Substitutions in a nanobody modelled against colanic acid biosynthesis protein WcaH

Target, WcaH from Bacillota: MIMDEKKFIANANIALQTPEQGLPTEIFDFVASVVPLVNVDLLIENEKHQILLAWRDDGENLGWHIPGGVLRFKETFQERIQKTALREIGCQVEIDDTPLKISEIISPYQRRGHAISLLYRCWLPTRYEIDNTLREERTDGYLQWHDSIPELIEGQKCYQKLLEKLCI

Starting nanobody: QVQLVESGGGLVQAGGSLRLSCAASGFPFNRYSMYWYRQAPGKEREWVAAILYDGSRKEYADSVKGRFTISRDNAKNTVYLQMNSLKPEDTAVYYCYVNKNGKYWGQGTQVTVSA

Here is the predicted structure of the unmutated complex.
């Protein structure tokens, strides 16, 4: 890491100016290796007890997951949930007052190996319909309602049994 | 420019097997997930299987799970679909697909499964 010292310092200075907009990749990788990350996950259920999942294809993961995002510096949970909903689903959501579940995720063999994930119940606006027009089925970001829970990506297996119970 | 060329389709009796290949060029193949889709006459194109860039994760549609196996050889820039225990309802044109900042499809290969 000494080899790119000037680039690292330049990226750090940029991050200090707008930390709420996210971190440059090298800075994020450093932070994620030494600080527990806080994630928010959006549990969206409809009146038919179906749960909204998204297909992830991000170079490390391939499969279904609950939409979610990493909390940015000085953001509230509500702010990150809304930004995640807008980015991944295309709308604002109603958000429950408290998380349904708090999960401690520790992966001893990965540099990015420590996260605290907050699962929040959320609701879509009345009459909002999922829009996949820019996605092929089962490509990154593809959204689908599930009435039977598929196997989730590795990092979200902690939710597997909870979601299966909700679809009963 | 991205090119995907499927091969290995044909006519087979129910219960038989086929192995499809998709030769890829024009992009760094070993950095992208690869997908198989199929389209039967009069139906919409449907997803069949996907494989992560390094082959470590594979996903299948429920209708083919246990019968089809996706694999890849990154040294040959090729993705495969081994189709076993074929049924007449598997009859379709099979397409290879990649999303590399845009949608890229092969020309397709016909698979016909006779009773």
């Amino acid at each position: 890491m000494i080899m790119d010292e000037k680039k690292f310092i330049a990226n750090a200075n940029i991050a200090l100016q707008t930390p709420e907009q996210g971190l440059p990749t090298e800075i994020f990788d450093f932070v994620a290796s030494v600080v527990p990350l806080v994630n928010v996950d959006l549990l969206i259920e409809n009146e038919k007890h179906q749960i909204l999942l998204a297909w992830r294809d991000d170079g490390e993961n391939l499969g279904w997951h609950i939409p979610g995002g990493v909390l940015r510096f000085k953001e509230t949970f509500q702010e990150r949930i809304q930004k995640t909903a807008l980015r991944e689903i295309g709308c604002q959501v109603e958000i429950d007052d408290t998380p349904l579940k708090i999960s401690e995720i520790i992966s001893p063999y990965q540099r990015r190996g420590h996260a605290i994930s907050l699962l929040y119940r959320c609701w879509l606006p009345t009459r909002y319909e999922i829009d996949n027009t820019l996605r092929e089925e089962r490509t990154d970001g593809y959204l689908q309602w599930h009435d039977s829970i598929p196997e989730l990506i590795e990092g979200q297996k902690c939710y597997q049994k909870l979601l299966e119970k909700l679809c009963i | 420019q991205v090119q995907l060329v499927e091969s290995g389709g044909g006519l087979v009796q129910a219960g038989g097997s086929l192995r499809l290949s998709c030769a890829a060029s024009g992009f760094p193949f070993n950095r992208y997930s690869m997908y198989w889709y199929r389209q039967a006459p009069g139906k919409e194109r449907e997803w069949v299987a996907a494989i992560l860039y390094d082959g470590s994760r594979k996903e299948y549609a429920d209708s083919v799970k246990g019968r089809f196996t996706i694999s890849r050889d990154n040294a040959k820039n090729t993705v495969y679909l081994q189709m076993n225990s074929l049924k007449p309802e598997d009859t379709a044109v099979y397409y290879c697909y990649v999303n590399k900042n845009g949608k890229y499809w092969g020309q397709g290969t016909q698979v016909t499964v006779s009773a």

Residues are numbered sequentially along each chain, without an antibody numbering scheme, and all substitutions are in the binder. Every structure and binding effect described here was computed rather than measured.

The site comprised target strand residues Trp55, Asp57 and Leu62, the loop from Gly59 to Asn61, and a second loop from Leu134 to Asp140. The binder's CDR1 hydrogen-bonded to target Asp57, its CDR2 gathered around target Leu62, and its CDR3 met target Glu136. Binder framework residues Tyr37, Trp47 and Trp105 also lay against the second loop.

Step 1 introduced p.Ala50Arg and p.Leu52Tyr. Both original residues touched target Leu62, and the leucine also reached target Glu60. Relative to the starting design, the pair made the nanobody a far poorer predicted binder. No reliable complex emerged, possibly because the larger side chains crowded target Leu62.

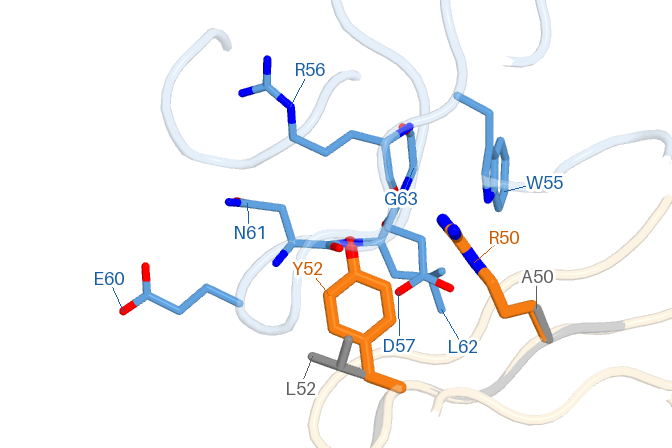
Substitutions p.Ala50Arg and p.Leu52Tyr overlaid on the earlier pose, with old side chains gray, new ones orange, and target residues, including Glu60 and Leu62, blue. Dashes in these pictures mark polar contacts in a single prediction; only those that persist from model to model count as bonds in the text.

Step 2 combined p.Ser33Asp with p.Leu52Ile. The serine had hydrogen-bonded to target Asp57, while the leucine rested on target Glu60 and Leu62. The model indicated severely impaired binding and gave no dependable placement. Repulsion between the new aspartate and target Asp57 was plausible, although the isoleucine could also have contributed.

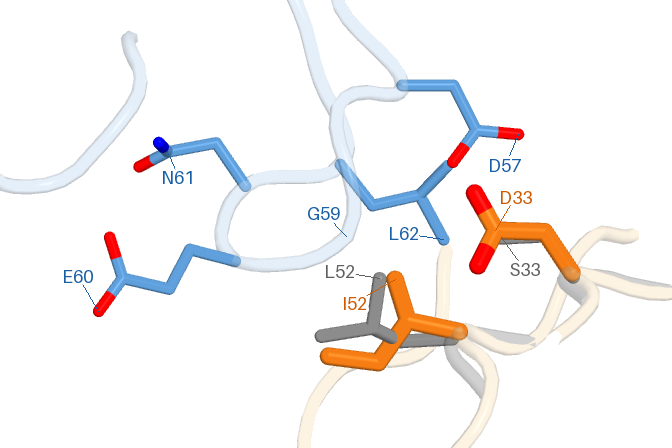
Substitutions p.Ser33Asp and p.Leu52Ile overlaid on the earlier pose, near target Asp57 and Leu62.

Step 3 paired p.Tyr35Ile with p.Leu52Phe, again replacing the leucine beside target Leu62. The tyrosine had hydrogen-bonded to target Asp57 and the Arg138 backbone, and leaned on Thr139. The variant's predicted binding fell far below that of the current lead. Its contacts were unresolved, but an isoleucine side chain cannot form those hydrogen bonds, a likely cost.

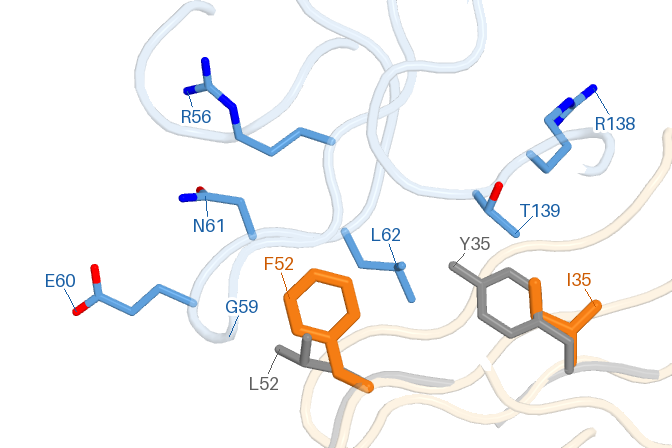
Substitutions p.Tyr35Ile and p.Leu52Phe overlaid on the earlier pose, near target Leu62, Arg138 and Thr139.

Step 4 applied p.Tyr35Phe to the same tyrosine and p.Glu59Asp to a residue lying on target Trp55 and Leu62. Compared with the current lead, this gave a much weaker predicted binder, with no trustworthy pose. The substitutions removed only a hydroxyl and a methylene, suggesting that the tyrosine's hydrogen bonding, the glutamate's reach, or both mattered.

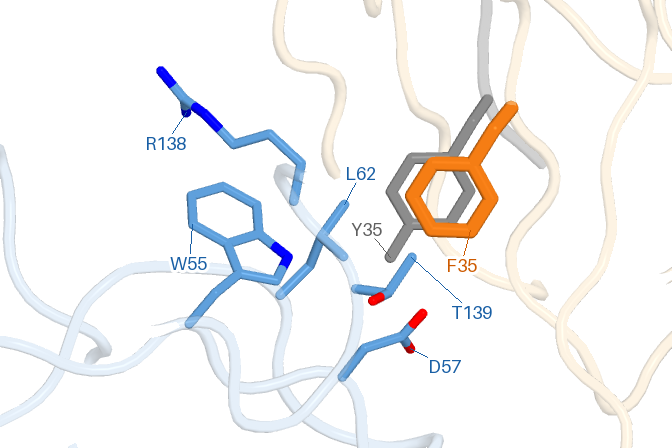
Substitution p.Tyr35Phe with target Asp57, Arg138 and Thr139.

Step 5 tested p.Ser33Arg and p.Leu52Ile, altering the serine bonded to target Asp57 and the leucine on target Glu60 and Leu62. The computed result was greatly impaired binding, and the binder's position was uncertain. Arginine complements aspartate in charge but may have been too long here; the isoleucine shared with step 2 was another candidate.

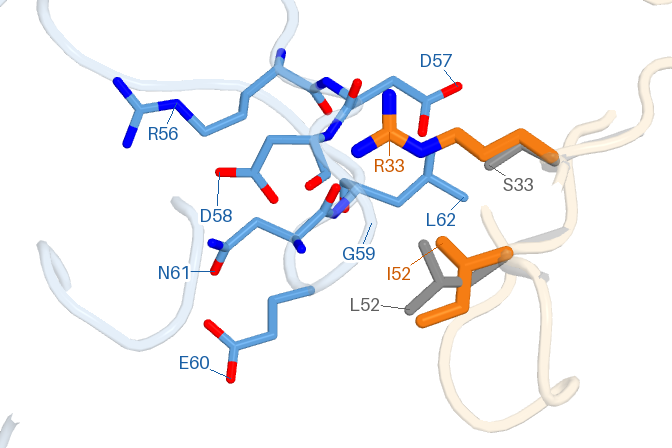
Substitutions p.Ser33Arg and p.Leu52Ile overlaid on the earlier pose, near target Asp57, Glu60 and Leu62.

Step 6 comprised p.Tyr35Gln, p.Ala50Phe, p.Ile51Met and p.Lys103Glu. The tyrosine had engaged target Asp57, Arg138 and Thr139, the alanine touched target Leu62, the isoleucine grazed it, and the lysine formed a salt bridge with target Glu136. In predicted binding, the variant greatly underperformed the current lead. No clear pose resulted, and placing a negative charge beside target Glu136 was one of several possible causes.

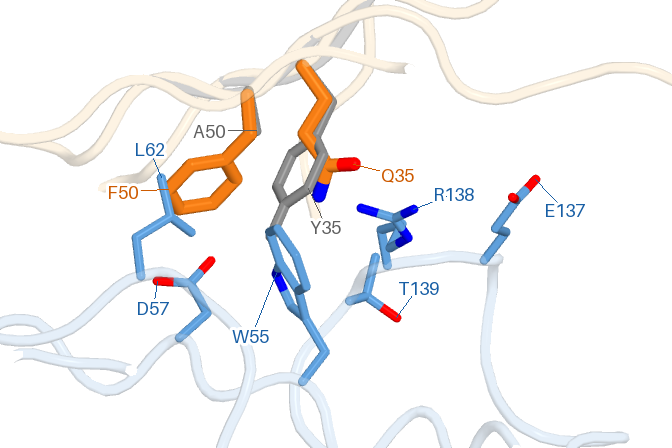
Substitutions p.Tyr35Gln and p.Ala50Phe overlaid on the earlier pose, near target Asp57, Leu62 and Arg138.

Step 7 introduced p.Arg57Phe, at a contact with target Leu62, and p.Lys103Tyr, at the salt bridge to target Glu136. Together they made a far poorer predicted binder than the current lead. The rings could not be placed reliably, but losing two positive charges probably suited this acidic site badly.

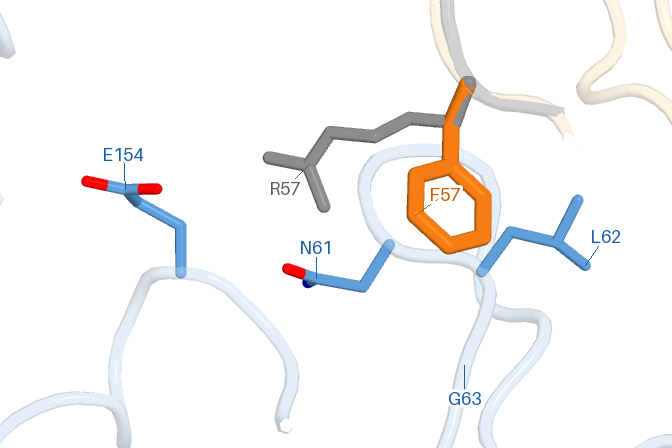
Substitution p.Arg57Phe overlaid on the earlier pose, near target Asn61 and Leu62.

Step 8 combined p.Ser33Thr, p.Leu52Ala, p.Arg57Ser and p.Lys103Arg. The original serine and lysine had engaged target Asp57 and Glu136, respectively, while the leucine and arginine flanked target Leu62. Modelling returned sharply impaired binding without a settled complex. Shortening both CDR2 side chains may have removed too much packing around target Leu62.

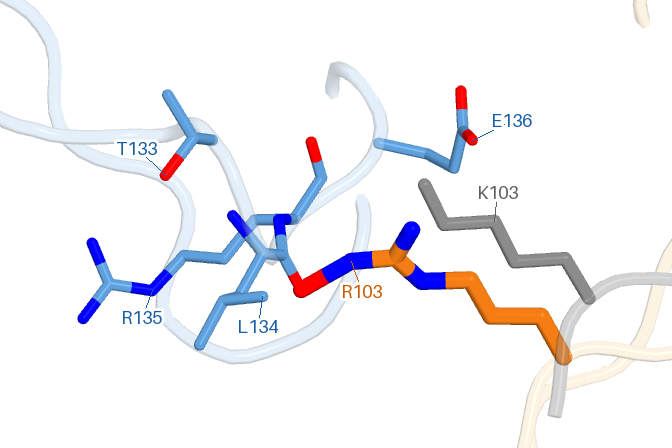
Substitution p.Lys103Arg with target Thr133 through Glu136.

Step 9 paired p.Arg57Lys with p.Lys103Arg, at the contacts with target Leu62 and Glu136, respectively. The variant outperformed the current lead in predicted binding and replaced it. Binder Lys57 stayed on target Leu62 and added a hydrogen bond to the target Glu60 backbone. Binder Arg103 kept the salt bridge, lay along target Leu134 to Glu136, and hydrogen-bonded to the target Thr133 backbone. These additions, made with both charges preserved, apparently outweighed the loss of binder Tyr35's bond to target Arg138, although neither substitution was tested alone.

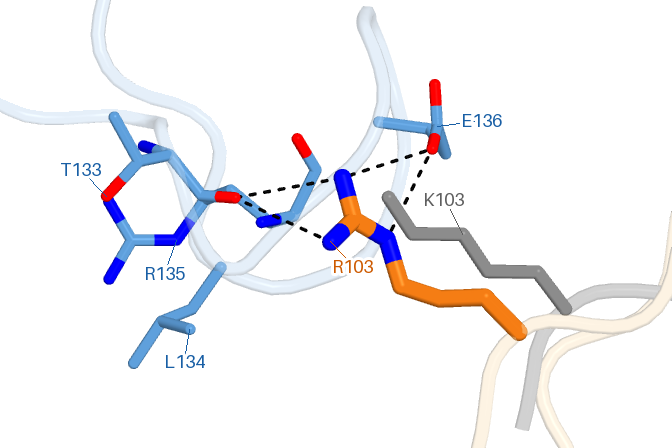
Substitution p.Lys103Arg with target Thr133, Leu134, Arg135 and Glu136.

Step 10 tested p.Tyr97Arg and p.Arg103His. The tyrosine had rested on target Glu136 and Thr139, and the arginine had spanned target Thr133 to Glu136. Relative to the current lead, the pair made a poorer predicted binder. Binder Arg97 only brushed target Arg138 and Thr139, while binder His103 touched target Glu136 and Thr139 without a salt bridge. Binder Tyr35 traded target Thr139 for hydrogen bonds to Trp55 and the Arg138 backbone, and binder Glu59 left target Leu62. The lost aromatic packing and charge pairing probably outweighed the new bonds.

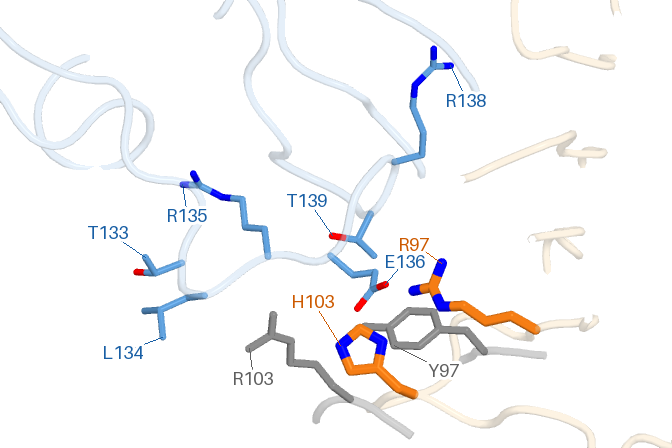
Substitutions p.Tyr97Arg and p.Arg103His with target Glu136, Arg138 and Thr139.

Step 11 comprised p.Tyr35Lys, p.Ala50Trp, p.Lys57Ile and p.Lys58Tyr. The original tyrosine had contacted target Asp57 and Thr139. The others touched target Leu62, binder Lys58 only faintly, and binder Lys57 also bonded to target Glu60. The prediction was heavily impaired binding, with no credible pose. Lost hydrogen bonds and tryptophan's bulk were both plausible causes.

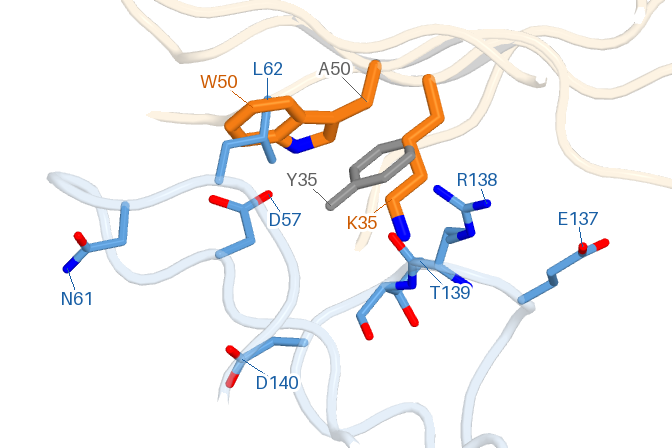
Substitutions p.Tyr35Lys and p.Ala50Trp overlaid on the earlier pose, near target Asp57, Leu62 and Thr139.

Step 12 introduced p.Ser33Thr, p.Met34Thr, p.Asn101Gly and p.Arg103Lys. The serine had bonded to target Asp57 and the arginine to target Thr133 and Glu136; the others lacked persistent contacts. Predicted binding lagged far behind the current lead, and the interface was unresolved. The starting design had tolerated lysine at binder position 103, so altered core packing or loop shape may have contributed.

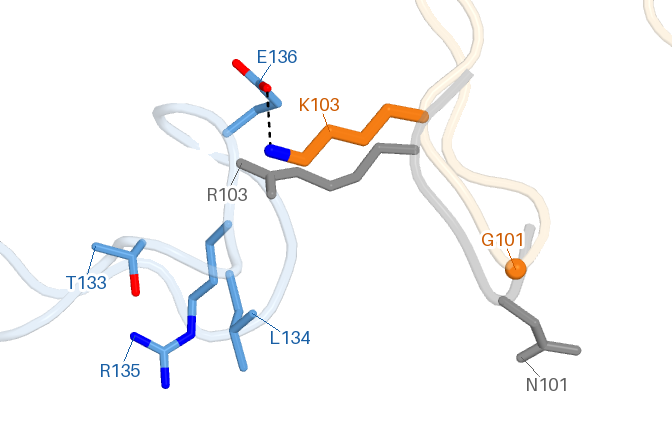
Substitutions p.Arg103Lys and p.Asn101Gly with target Thr133 through Glu136.

Step 13 combined p.Ile51Phe, p.Leu52Ala, p.Glu59Asp and p.Tyr97Thr. The isoleucine had grazed target Leu62, the leucine touched target Gly59 and Leu62, the glutamate target Trp55 and Leu62, and the tyrosine target Glu136 and Thr139. Against the current lead, these made a much poorer predicted binder that could not be positioned reliably. Trimming three packing side chains at once was a likely reason.

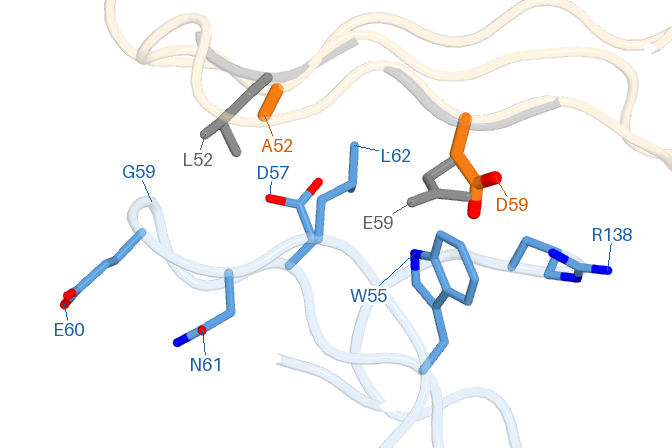
Substitutions p.Glu59Asp and p.Leu52Ala overlaid on the earlier pose, near target Trp55, Gly59 and Leu62.

Step 14 paired p.Ser33Lys with p.Lys57Trp, replacing the hydrogen-bond partners of target Asp57 and the Glu60 backbone. The model reported severely impaired binding and no dependable arrangement. As in step 5, a long basic residue may not have fitted beside target Asp57, though the tryptophan's effect could not be separated.

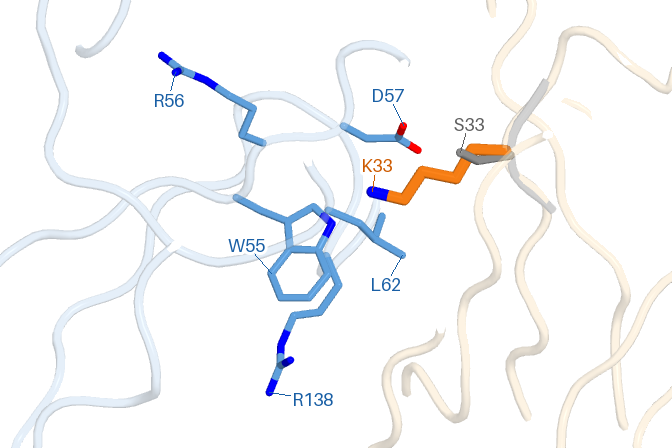
Substitution p.Ser33Lys overlaid on the earlier pose, near target Trp55 and Asp57.

Step 15 tested p.Pro28Thr, at a position without lasting target contact, and p.Glu59Pro, at the contact with target Trp55 and Leu62. The variant's predicted binding surpassed that of the current lead, and both substitutions were carried forward. Binder Pro59 touched the same residues, suggesting that this packing needed no charge. The contacts did not explain the gain.

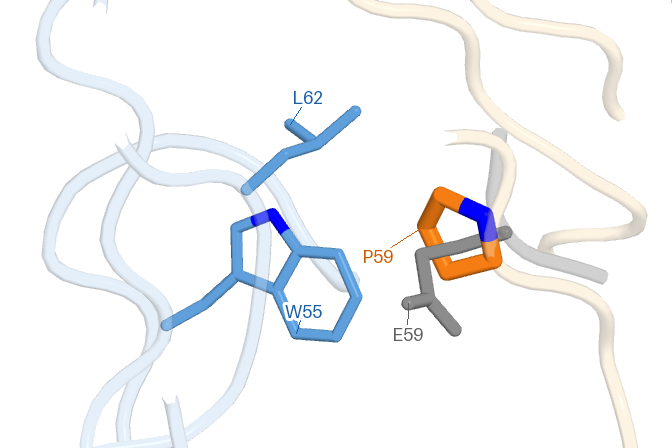
Substitution p.Glu59Pro with target Trp55 and Leu62.

Step 16 comprised p.Phe29Asp, p.Ser33Thr, p.Pro59Glu and p.Asn99Asp. The serine had bonded to target Asp57 and the proline lay on target Trp55 and Leu62; the others had no consistent contacts. Relative to the current lead, the set made a better predicted binder and was retained. Binder Thr33 kept the hydrogen bond and also pressed against target Asp57, the restored glutamate preserved the proline's contacts, and binder Leu52 regained target Glu60. Neither new aspartate engaged the target steadily. Threonine's methyl group may have helped, but it was also present in steps 8 and 12, so any benefit appeared to depend on context.

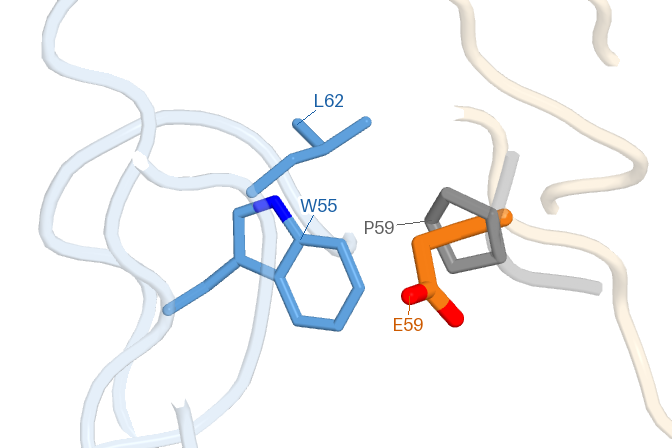
Substitution p.Pro59Glu with target Trp55 and Leu62.

The step 16 design was the best overall, with a confidently modelled interface and far better predicted binding than the start. It carried p.Pro28Thr, p.Phe29Asp, p.Ser33Thr, p.Arg57Lys, p.Asn99Asp and p.Lys103Arg.

Final nanobody: QVQLVESGGGLVQAGGSLRLSCAASGFTDNRYTMYWYRQAPGKEREWVAAILYDGSKKEYADSVKGRFTISRDNAKNTVYLQMNSLKPEDTAVYYCYVDKNGRYWGQGTQVTVSA

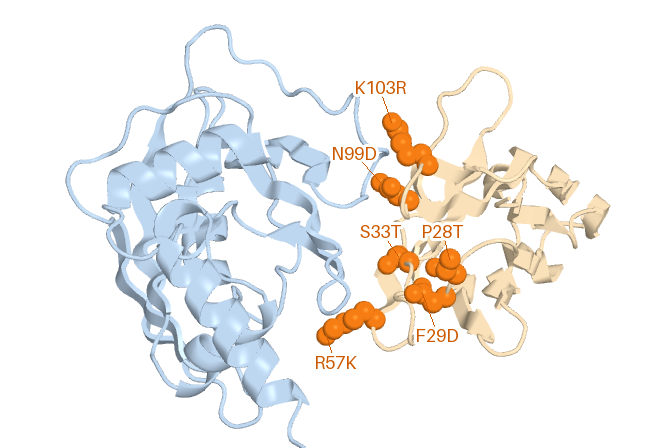
The whole final complex, with the target pale blue, the binder pale orange, and side chains differing from the start as orange spheres.

Overall, the predictions favored hydroxyl groups facing target Asp57, supplied by a small residue at binder position 33 and tyrosine at 35. At target Glu136 they favored a positive charge, as in binder Arg103, beside the rings of binder Tyr97 and Trp105. Binder Tyr37 and Trp47, never varied, hydrogen-bonded to target Glu137. Across target Trp55 and Gly59 to Leu62, they favored packing by binder Leu52, Lys57 and either glutamate or proline at 59. The extra backbone bonds from step 9 were absent from the final model, whereas the salt bridge persisted.

Because substitutions always came in groups, individual effects remained inferences. The predictions disfavored designs with a charged residue at binder position 33, any tested replacement of Tyr35, Leu52 or Tyr97, bulk at 50, aspartate at 59, or loss of the positive charge at 57 or 103.